Substitutions in a nanobody against a universal stress protein

The target was a universal stress protein family protein from Pseudomonadota: MQRVVLELKILHKSLEATIEEGLTQTAAYAEQCGAQEAHLIVFDRRPGISWDDKIFHRSATVGARTIGVWGM

The starting nanobody, numbered sequentially along its chain, was: EVQLVESGGGLVQPGGSLTLSCAASGFTGSDYSDAWYRQAPGKKRELVAGIYRSGFREYADSVKGRFTISRDNAKNSVYLQMNSLRAEDTAVYYCAADPDGDDGVIDGDYWGQGTLVTVSS

This is the structural model for those sequences.
Amino acid sequence: MQRVVLELKILHKSLEATIEEGLTQTAAYAEQCGAQEAHLIVFDRRPGISWDDKIFHRSATVGARTIGVWGM
Amino acid sequence: EVQLVESGGGLVQPGGSLTLSCAASGFTGSDYSDAWYRQAPGKKRELVAGIYRSGFREYADSVKGRFTISRDNAKNSVYLQMNSLRAEDTAVYYCAADPDGDDGVIDGDYWGQGTLVTVSS
Repeated sequence: MQRVVLELKILHKSLEATIEEGLTQTAAYAEQCGAQEAHLIVFDRRPGISWDDKIFHRSATVGARTIGVWGM
Repeated sequence: EVQLVESGGGLVQPGGSLTLSCAASGFTGSDYSDAWYRQAPGKKRELVAGIYRSGFREYADSVKGRFTISRDNAKNSVYLQMNSLRAEDTAVYYCAADPDGDDGVIDGDYWGQGTLVTVSS
């Protein structure tokens, strides 16, 4: 059985801090459950933020694991 | 005074490689976040690669598998290894840093002057 971890976070302070904390949590959850895929989703609710700045996809590396990072 | 100086830009053929360097001075430690951005004519500046204080690394989809960011804390330097270069990679590349980490390295409080990379046959 293949497992996928999805970690959801609301942007709270800064994007970097939210992603860094989220990557730590997502990697830990994926390790605990033996997941083969892991993704971190960040909801940006800041007023005045442009569509181009809040919608994105990146790939992060945590150890040997690749985690998709999605902004929305 | 904090200064970031990029180097390593130049003219290269498609499929070629370059290594960009960003030397930092004036920082009071080695625990800071760094990023490489690029801006092509007529386009918005975009994130290429970032390295967090924790050592996590991230890449734009357009460069994943071709570019590698690394950091040498002893030299206060950040590198971008660019392989399999394409015409679309032509841009001015900027180093950015956030030594305090409050607003995140990806948005950068300090910026270098930029180094031009041209990929052309």

All structures and binding effects described here were predicted by computation, and none was measured.

The first variant put tyrosine in place of the nanobody's Arg53, threonine in place of Phe56, valine in place of Arg57 and lysine in place of Asp103. It was predicted to bind worse. Neither it nor the starting design could be placed reliably on the target, so no contacts explained the result.

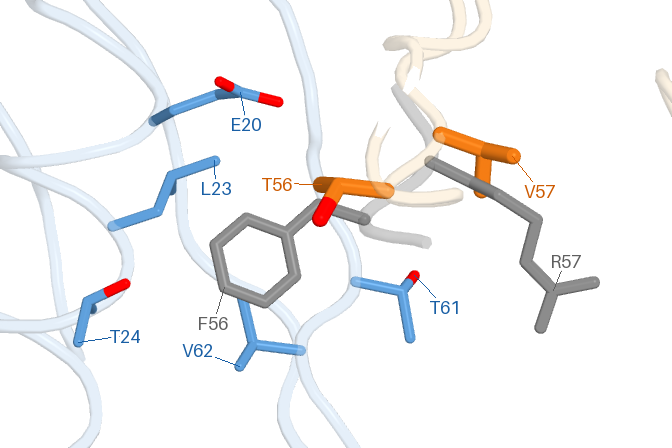
Threonine in place of Phe56 and valine in place of Arg57 near target Leu23, Thr24 and Thr61, with old side chains gray, new ones orange and target residues blue. Each close-up shows one of several predicted models, with close polar atoms joined by dashes; only those that persist from model to model count as bonds in the text.

Asparagine in place of Ser54 in CDR2, with alanine in place of Ile106 in CDR3, was predicted to diminish binding. The pose remained uncertain, and the starting design stayed the parent.

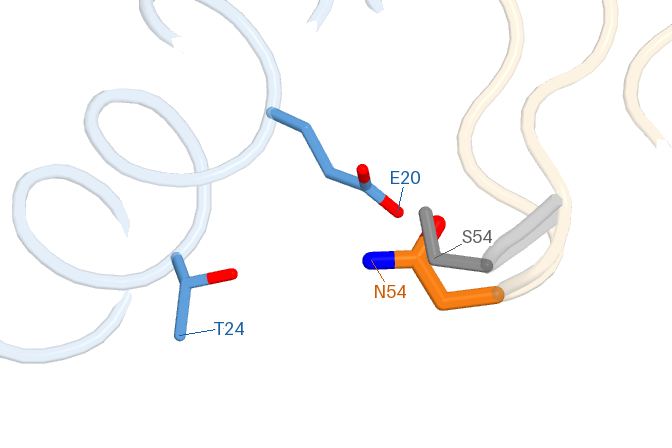
Asparagine in place of Ser54, near target Glu20 and Thr24.

With asparagine in place of both Ser54 and Arg57, leucine in place of Tyr59 and tyrosine in place of Gly104, predicted affinity was lower. Again there was no dependable structure to interpret.

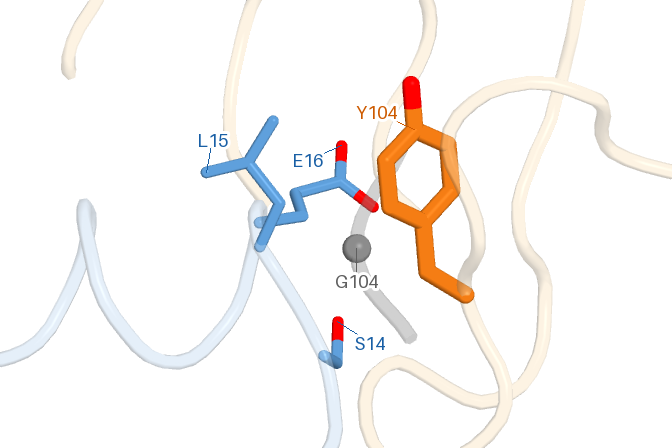
Tyrosine in place of Gly104 near target Ser14, Leu15 and Glu16, with the old binder laid onto the new pose.

Lysine in place of Arg53, tyrosine in place of Phe56, glycine in place of Asp100 and serine in place of Asp103 were together predicted to boost binding. A defined pose emerged. Tyr56 lay against target Glu20, Leu23, Thr24 and Val62 and hydrogen-bonded to Thr24, which a phenylalanine side chain cannot do. Ser103 bonded to target Glu16, Lys53 grazed target Glu20, and Gly100 made no lasting contact. Removing two aspartates may also have eased the approach to this acidic helix, but no substitution could be credited alone. This variant became the parent.

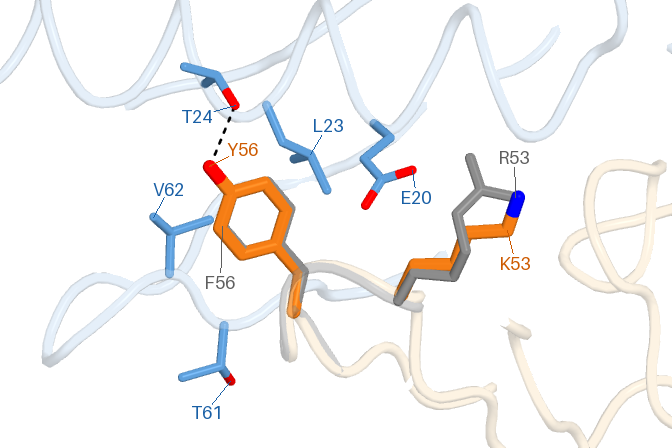
Tyrosine in place of Phe56 and lysine in place of Arg53, near target Glu20, Leu23, Thr24 and Val62.

Threonine in place of Arg57 and glycine in place of Ile106 were predicted to be harmless but no help, so the parent was kept. Position 57 bonded to target Thr61 backbone to backbone with either side chain, and Ile106 had only brushed target Arg46, so there was probably little to lose.

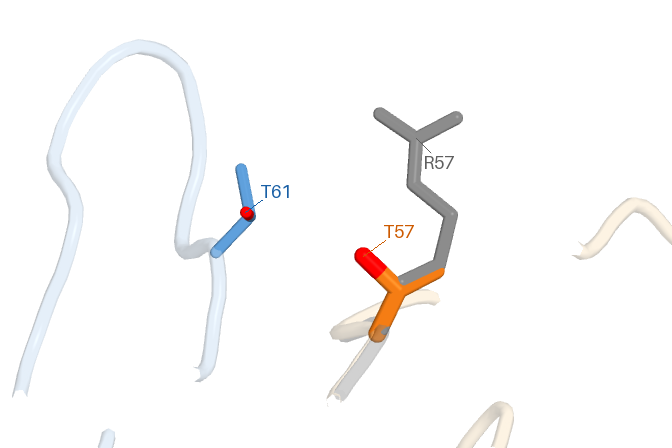
Threonine in place of Arg57, beside target Thr61.

A variant with histidine in place of Tyr56 and serine in place of Gly101 was far less likely to bind, by the model, and had no reliable pose. Gly101 had only skimmed target Ser14 and Glu16. The likelier cause was therefore histidine, whose smaller, more polar ring may have covered target Leu23 and Val62 poorly.

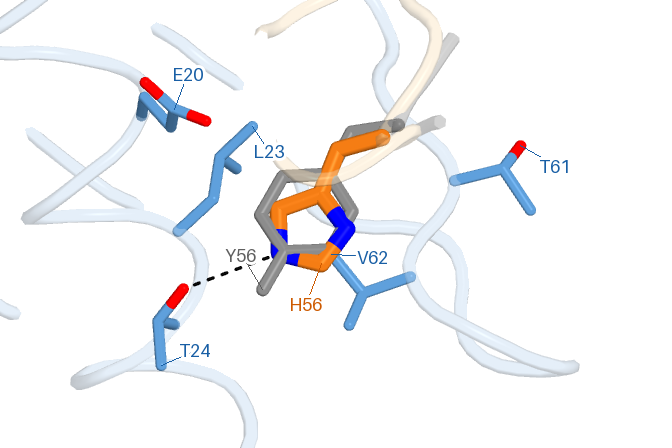
Histidine in place of Tyr56, near target Glu20, Leu23, Thr24 and Val62.

Lysine in place of Ser54 and arginine in place of Gly101 left predicted affinity about the same. Lys54 traded serine's side-chain hydrogen bond with target Glu20 for one with target Thr24, while Arg101 found no steady partner. The pose shifted, bringing Lys44 against target Asp52 and the Lys53 backbone into a bond with target Glu20. These additions gave no net advantage, and the parent stayed.

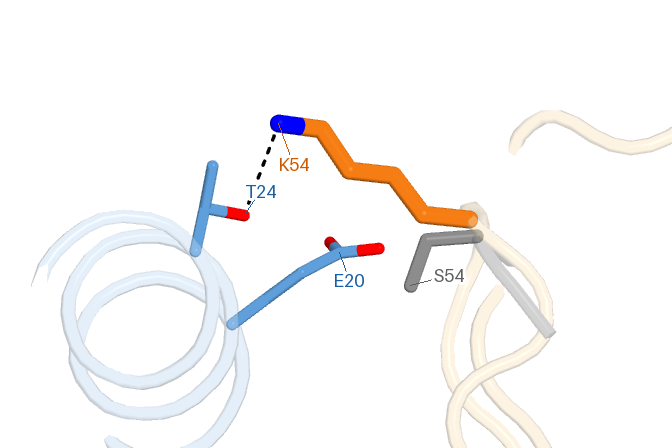
Lysine in place of Ser54, near target Glu20 and Thr24.

Lysine in place of Ser54, this time with valine in place of Glu58, was predicted to be helpful, and both were carried forward. Lys54 again reached target Thr24. Val58 gave up a salt bridge to target Arg58 but still rested against that residue and target Ala60. Binder Tyr52 gained hydrogen bonds to target Glu16 and Arg58, and the Lys53 backbone bonded to target Glu20. Target Glu16 lost a bond with binder Ser33 but was also relieved of the nearby like charge of binder Asp98. Comparison with the previous variant pointed toward valine, which suits strand conformations, although Arg101 could have masked a benefit from Lys54.

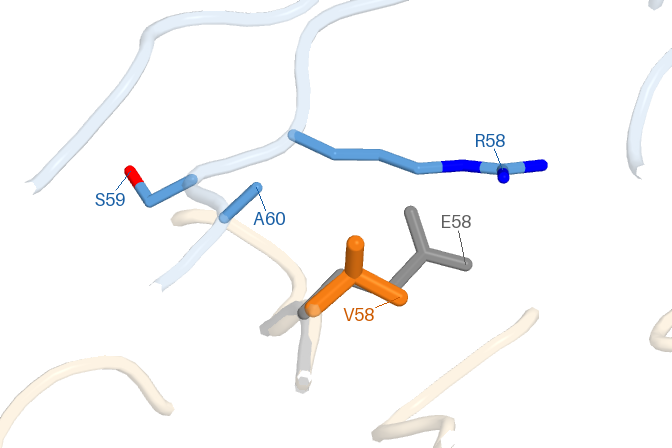
Valine in place of Glu58, near target Arg58, Ser59 and Ala60.

Serine in place of Tyr56 and histidine in place of Arg57 were predicted to be harmful. His57 preserved the backbone bond to target Thr61, but Ser56 reached only Val62 of the target residues that tyrosine had covered, and Lys54 lost its bond to target Thr24. Serine was probably too short to span the target's helix and strand.

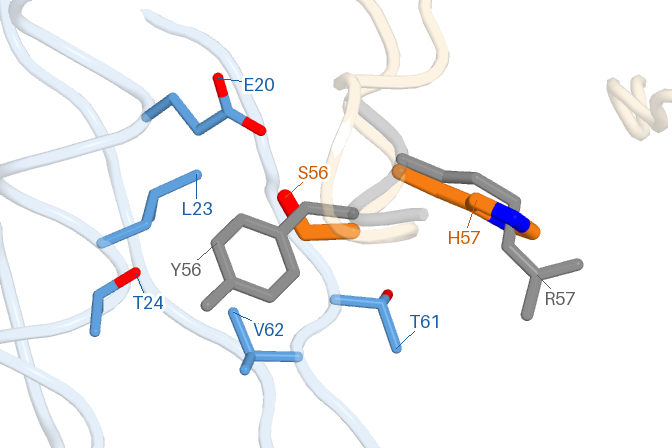
Serine in place of Tyr56 and histidine in place of Arg57, near target Leu23, Thr24, Thr61 and Val62.

With glycine in place of Asp102 and tyrosine in place of Gly108, predicted affinity was higher, giving a new parent. Asp102 had scarcely met target Ala17, and Gly102 made no steady contact. Tyr108 leaned on target Glu16, where glycine had offered nothing. Nearby, Asp107 gained hydrogen bonds to target Ser14 and the backbone of target Glu16, and Gly104 paired its backbone with that of Ser14. The added ring, the lost charge or both may have helped CDR3 settle.

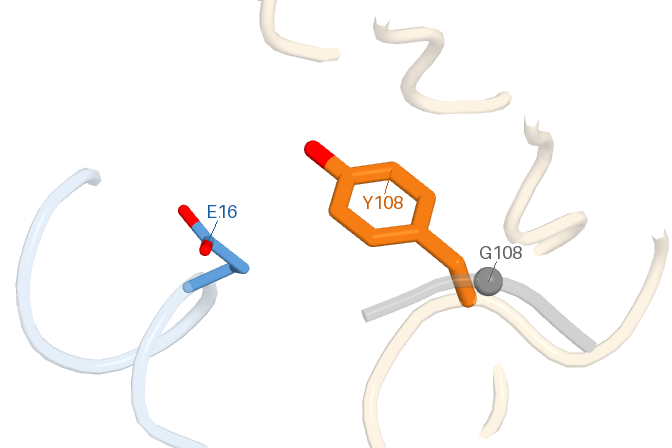
Tyrosine in place of Gly108, beside target Glu16.

A variant with valine in place of Gly29 and threonine in place of Arg57 was predicted to bind better and became the parent. Local contacts did not explain this: position 29 in CDR1 stayed off the target, and position 57 kept its backbone bond. Farther away, the Gly104 backbone switched from target Ser14 to target Arg46, and Val105 settled against target Ile49, suggesting an indirect effect.

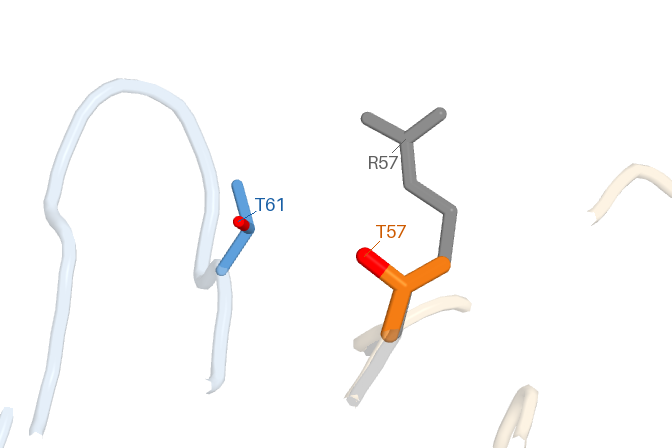
Threonine in place of Arg57, next to target Thr61.

Arginine in place of Tyr52 and valine in place of Lys53 were predicted to diminish binding greatly, leaving no trustworthy pose. Tyr52 had nestled against target Glu16, Ile19, Glu20 and Leu23 while hydrogen-bonding to target Glu16 and Arg58. Lys53 had bonded only through its backbone. Arginine was thus the main suspect, putting a positive charge by hydrophobic residues and another arginine.

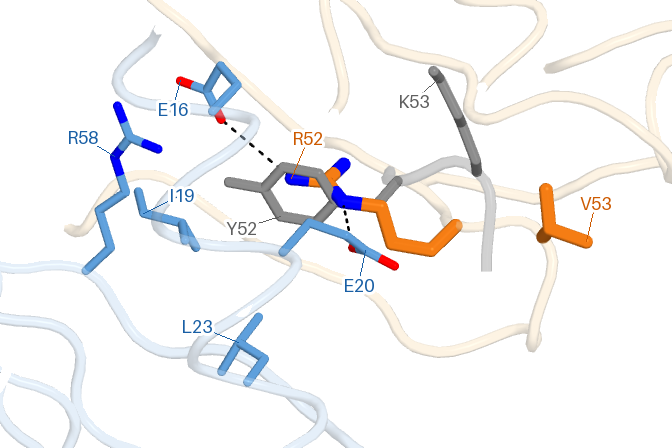
Arginine in place of Tyr52 and valine in place of Lys53, near target Glu16, Ile19, Glu20, Leu23 and Arg58.

Tyrosine in place of Gly104 and glutamate in place of Asp107 lowered predicted affinity. Asp107 had bonded to target Ser14 and the backbone of target Leu15 and Glu16, at the start of a helix, where exposed amides welcome a carboxylate. Glutamate, perhaps too long for that site, formed a salt bridge with target Arg46 instead. Position 104 lost its bond to that arginine, and Val105 left target Ile49.

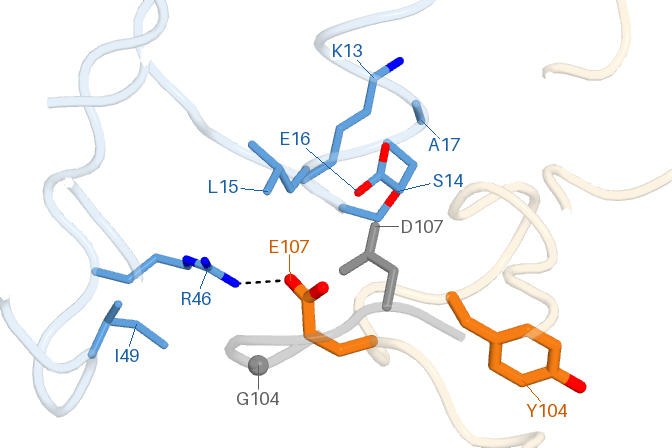
Glutamate in place of Asp107 and tyrosine in place of Gly104, near target Ser14, Leu15, Glu16 and Arg46.

With phenylalanine in place of Tyr59 and leucine in place of Asp107, the nanobody was predicted to bind far worse. Phe59 kept the backbone pairing with target Ser59, but Leu107 had no stable contact, and Gly104 and Val105 let go of target Arg46 and Ile49. Leucine's side chain cannot accept hydrogen bonds, so CDR3 had probably lost its anchor.

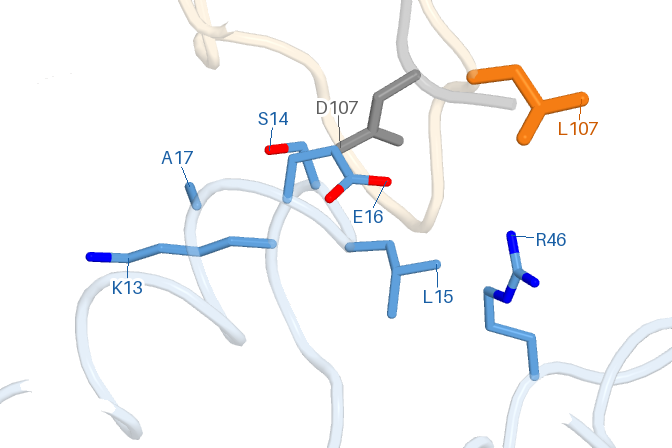
Leucine in place of Asp107, near target Ser14, Leu15, Glu16 and Arg46.

Threonine in place of Val58 and aspartate in place of Gly102 made binding less likely, by the model. Thr58 gained a bond to the backbone of target Ser59 but no longer touched target Arg58. Asp102, like glycine, only grazed target Lys13 and Ser14, while Asp107 lost its hold on target Ser14 and the Glu16 backbone. Those losses may have outweighed the new bond.

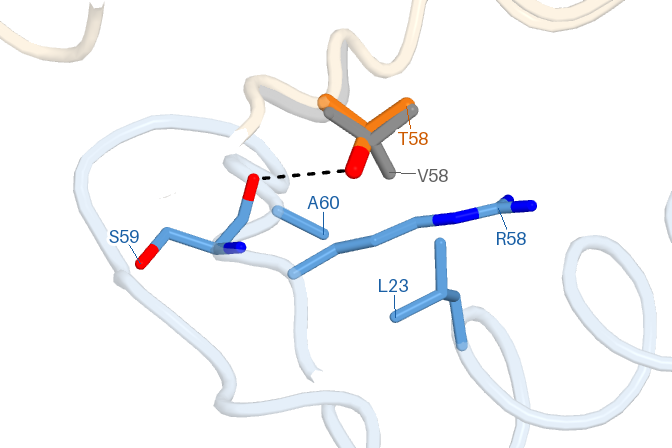
Threonine in place of Val58, near target Arg58, Ser59 and Ala60.

Another variant combined the same two substitutions with methionine in place of Asp34 and alanine in place of Lys54, and was predicted to bind worse than the parent. Thr58 behaved as before, Met34 stayed off the target, and Ala54 could not bond to target Thr24. Asp102 met target Lys13 and Gly101 bonded to target Ser14, but Asp107 again loosened and Val105 left target Ile49.

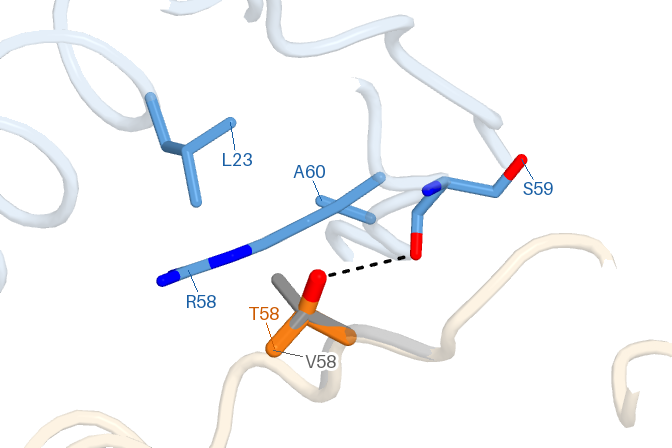
Threonine in place of Val58, with target Leu23, Arg58, Ser59 and Ala60.

Arginine in place of Lys53, proline in place of Val105 and aspartate in place of both Gly102 and Ile106 were predicted to be harmful. Arg53 and Asp102 gained salt bridges to target Glu20 and Lys13, respectively, and Asp106 had no steady partner. Pro105, however, gave up valine's packing against target Ile49 and Asp53. Surface salt bridges often yield little because water competes for the charges, so they may not have repaid that loss.

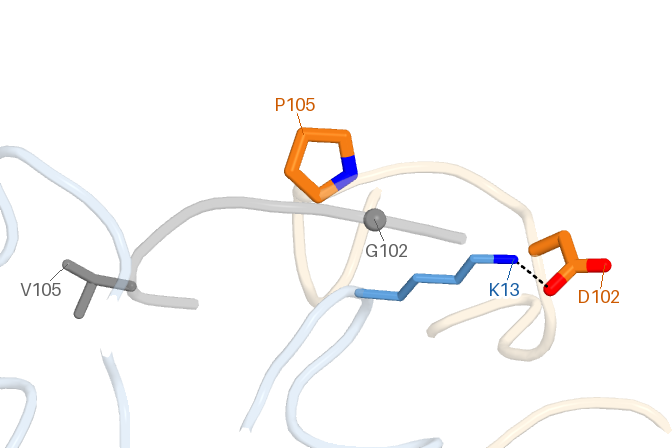
Proline in place of Val105 and aspartate in place of Gly102, with target Lys13 and the old binder laid onto the new pose.

With isoleucine in place of Tyr56 and leucine in place of Thr57, predicted affinity was much lower. Leu57 kept the backbone bond. Ile56 still touched target Leu23 and Val62 but not Glu20 or Thr24. Although Lys44 gained contact with target Asp52, Tyr52 parted from target Leu23 and Lys54 from target Thr24. Hydrophobicity alone seemed insufficient at position 56.

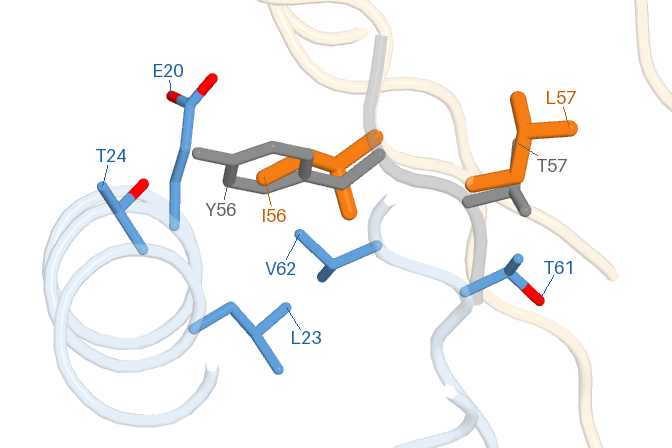
Isoleucine in place of Tyr56 and leucine in place of Thr57, near target Leu23, Thr24, Thr61 and Val62.

The best design carried Val29, Lys53, Lys54, Tyr56, Thr57, Val58, Gly100, Gly102, Ser103 and Tyr108. It was predicted to bind far better than the start, with moderate confidence in its modelled interface. Its sequence was: EVQLVESGGGLVQPGGSLTLSCAASGFTVSDYSDAWYRQAPGKKRELVAGIYKKGYTVYADSVKGRFTISRDNAKNSVYLQMNSLRAEDTAVYYCAADPGGGSGVIDYDYWGQGTLVTVSS

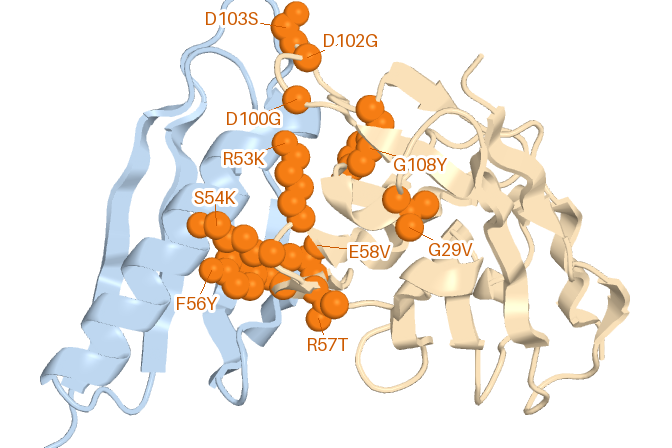
The final complex, with the target pale blue, the binder pale orange and side chains that differ from the start as orange spheres.

Overall, the predictions favored tyrosines at binder positions 52 and 56, whose rings covered the surface around target Leu23 while their hydroxyls could reach polar neighbors. They favored backbone pairing from positions 57 and 59 to the target strand, with a small hydrophobic residue at 58 and a lysine at 54 reaching target Thr24. In CDR3 they favored a short carboxylate at 107 against the start of the target helix, supported by glycines at 102 and 104, valine at 105 and tyrosine at 108. Because substitutions came in groups, these preferences remained inferences. The predictions argued against replacing Tyr52, Tyr56 or Asp107, restoring aspartate at 102, or sacrificing established packing and hydrogen bonds to add a salt bridge.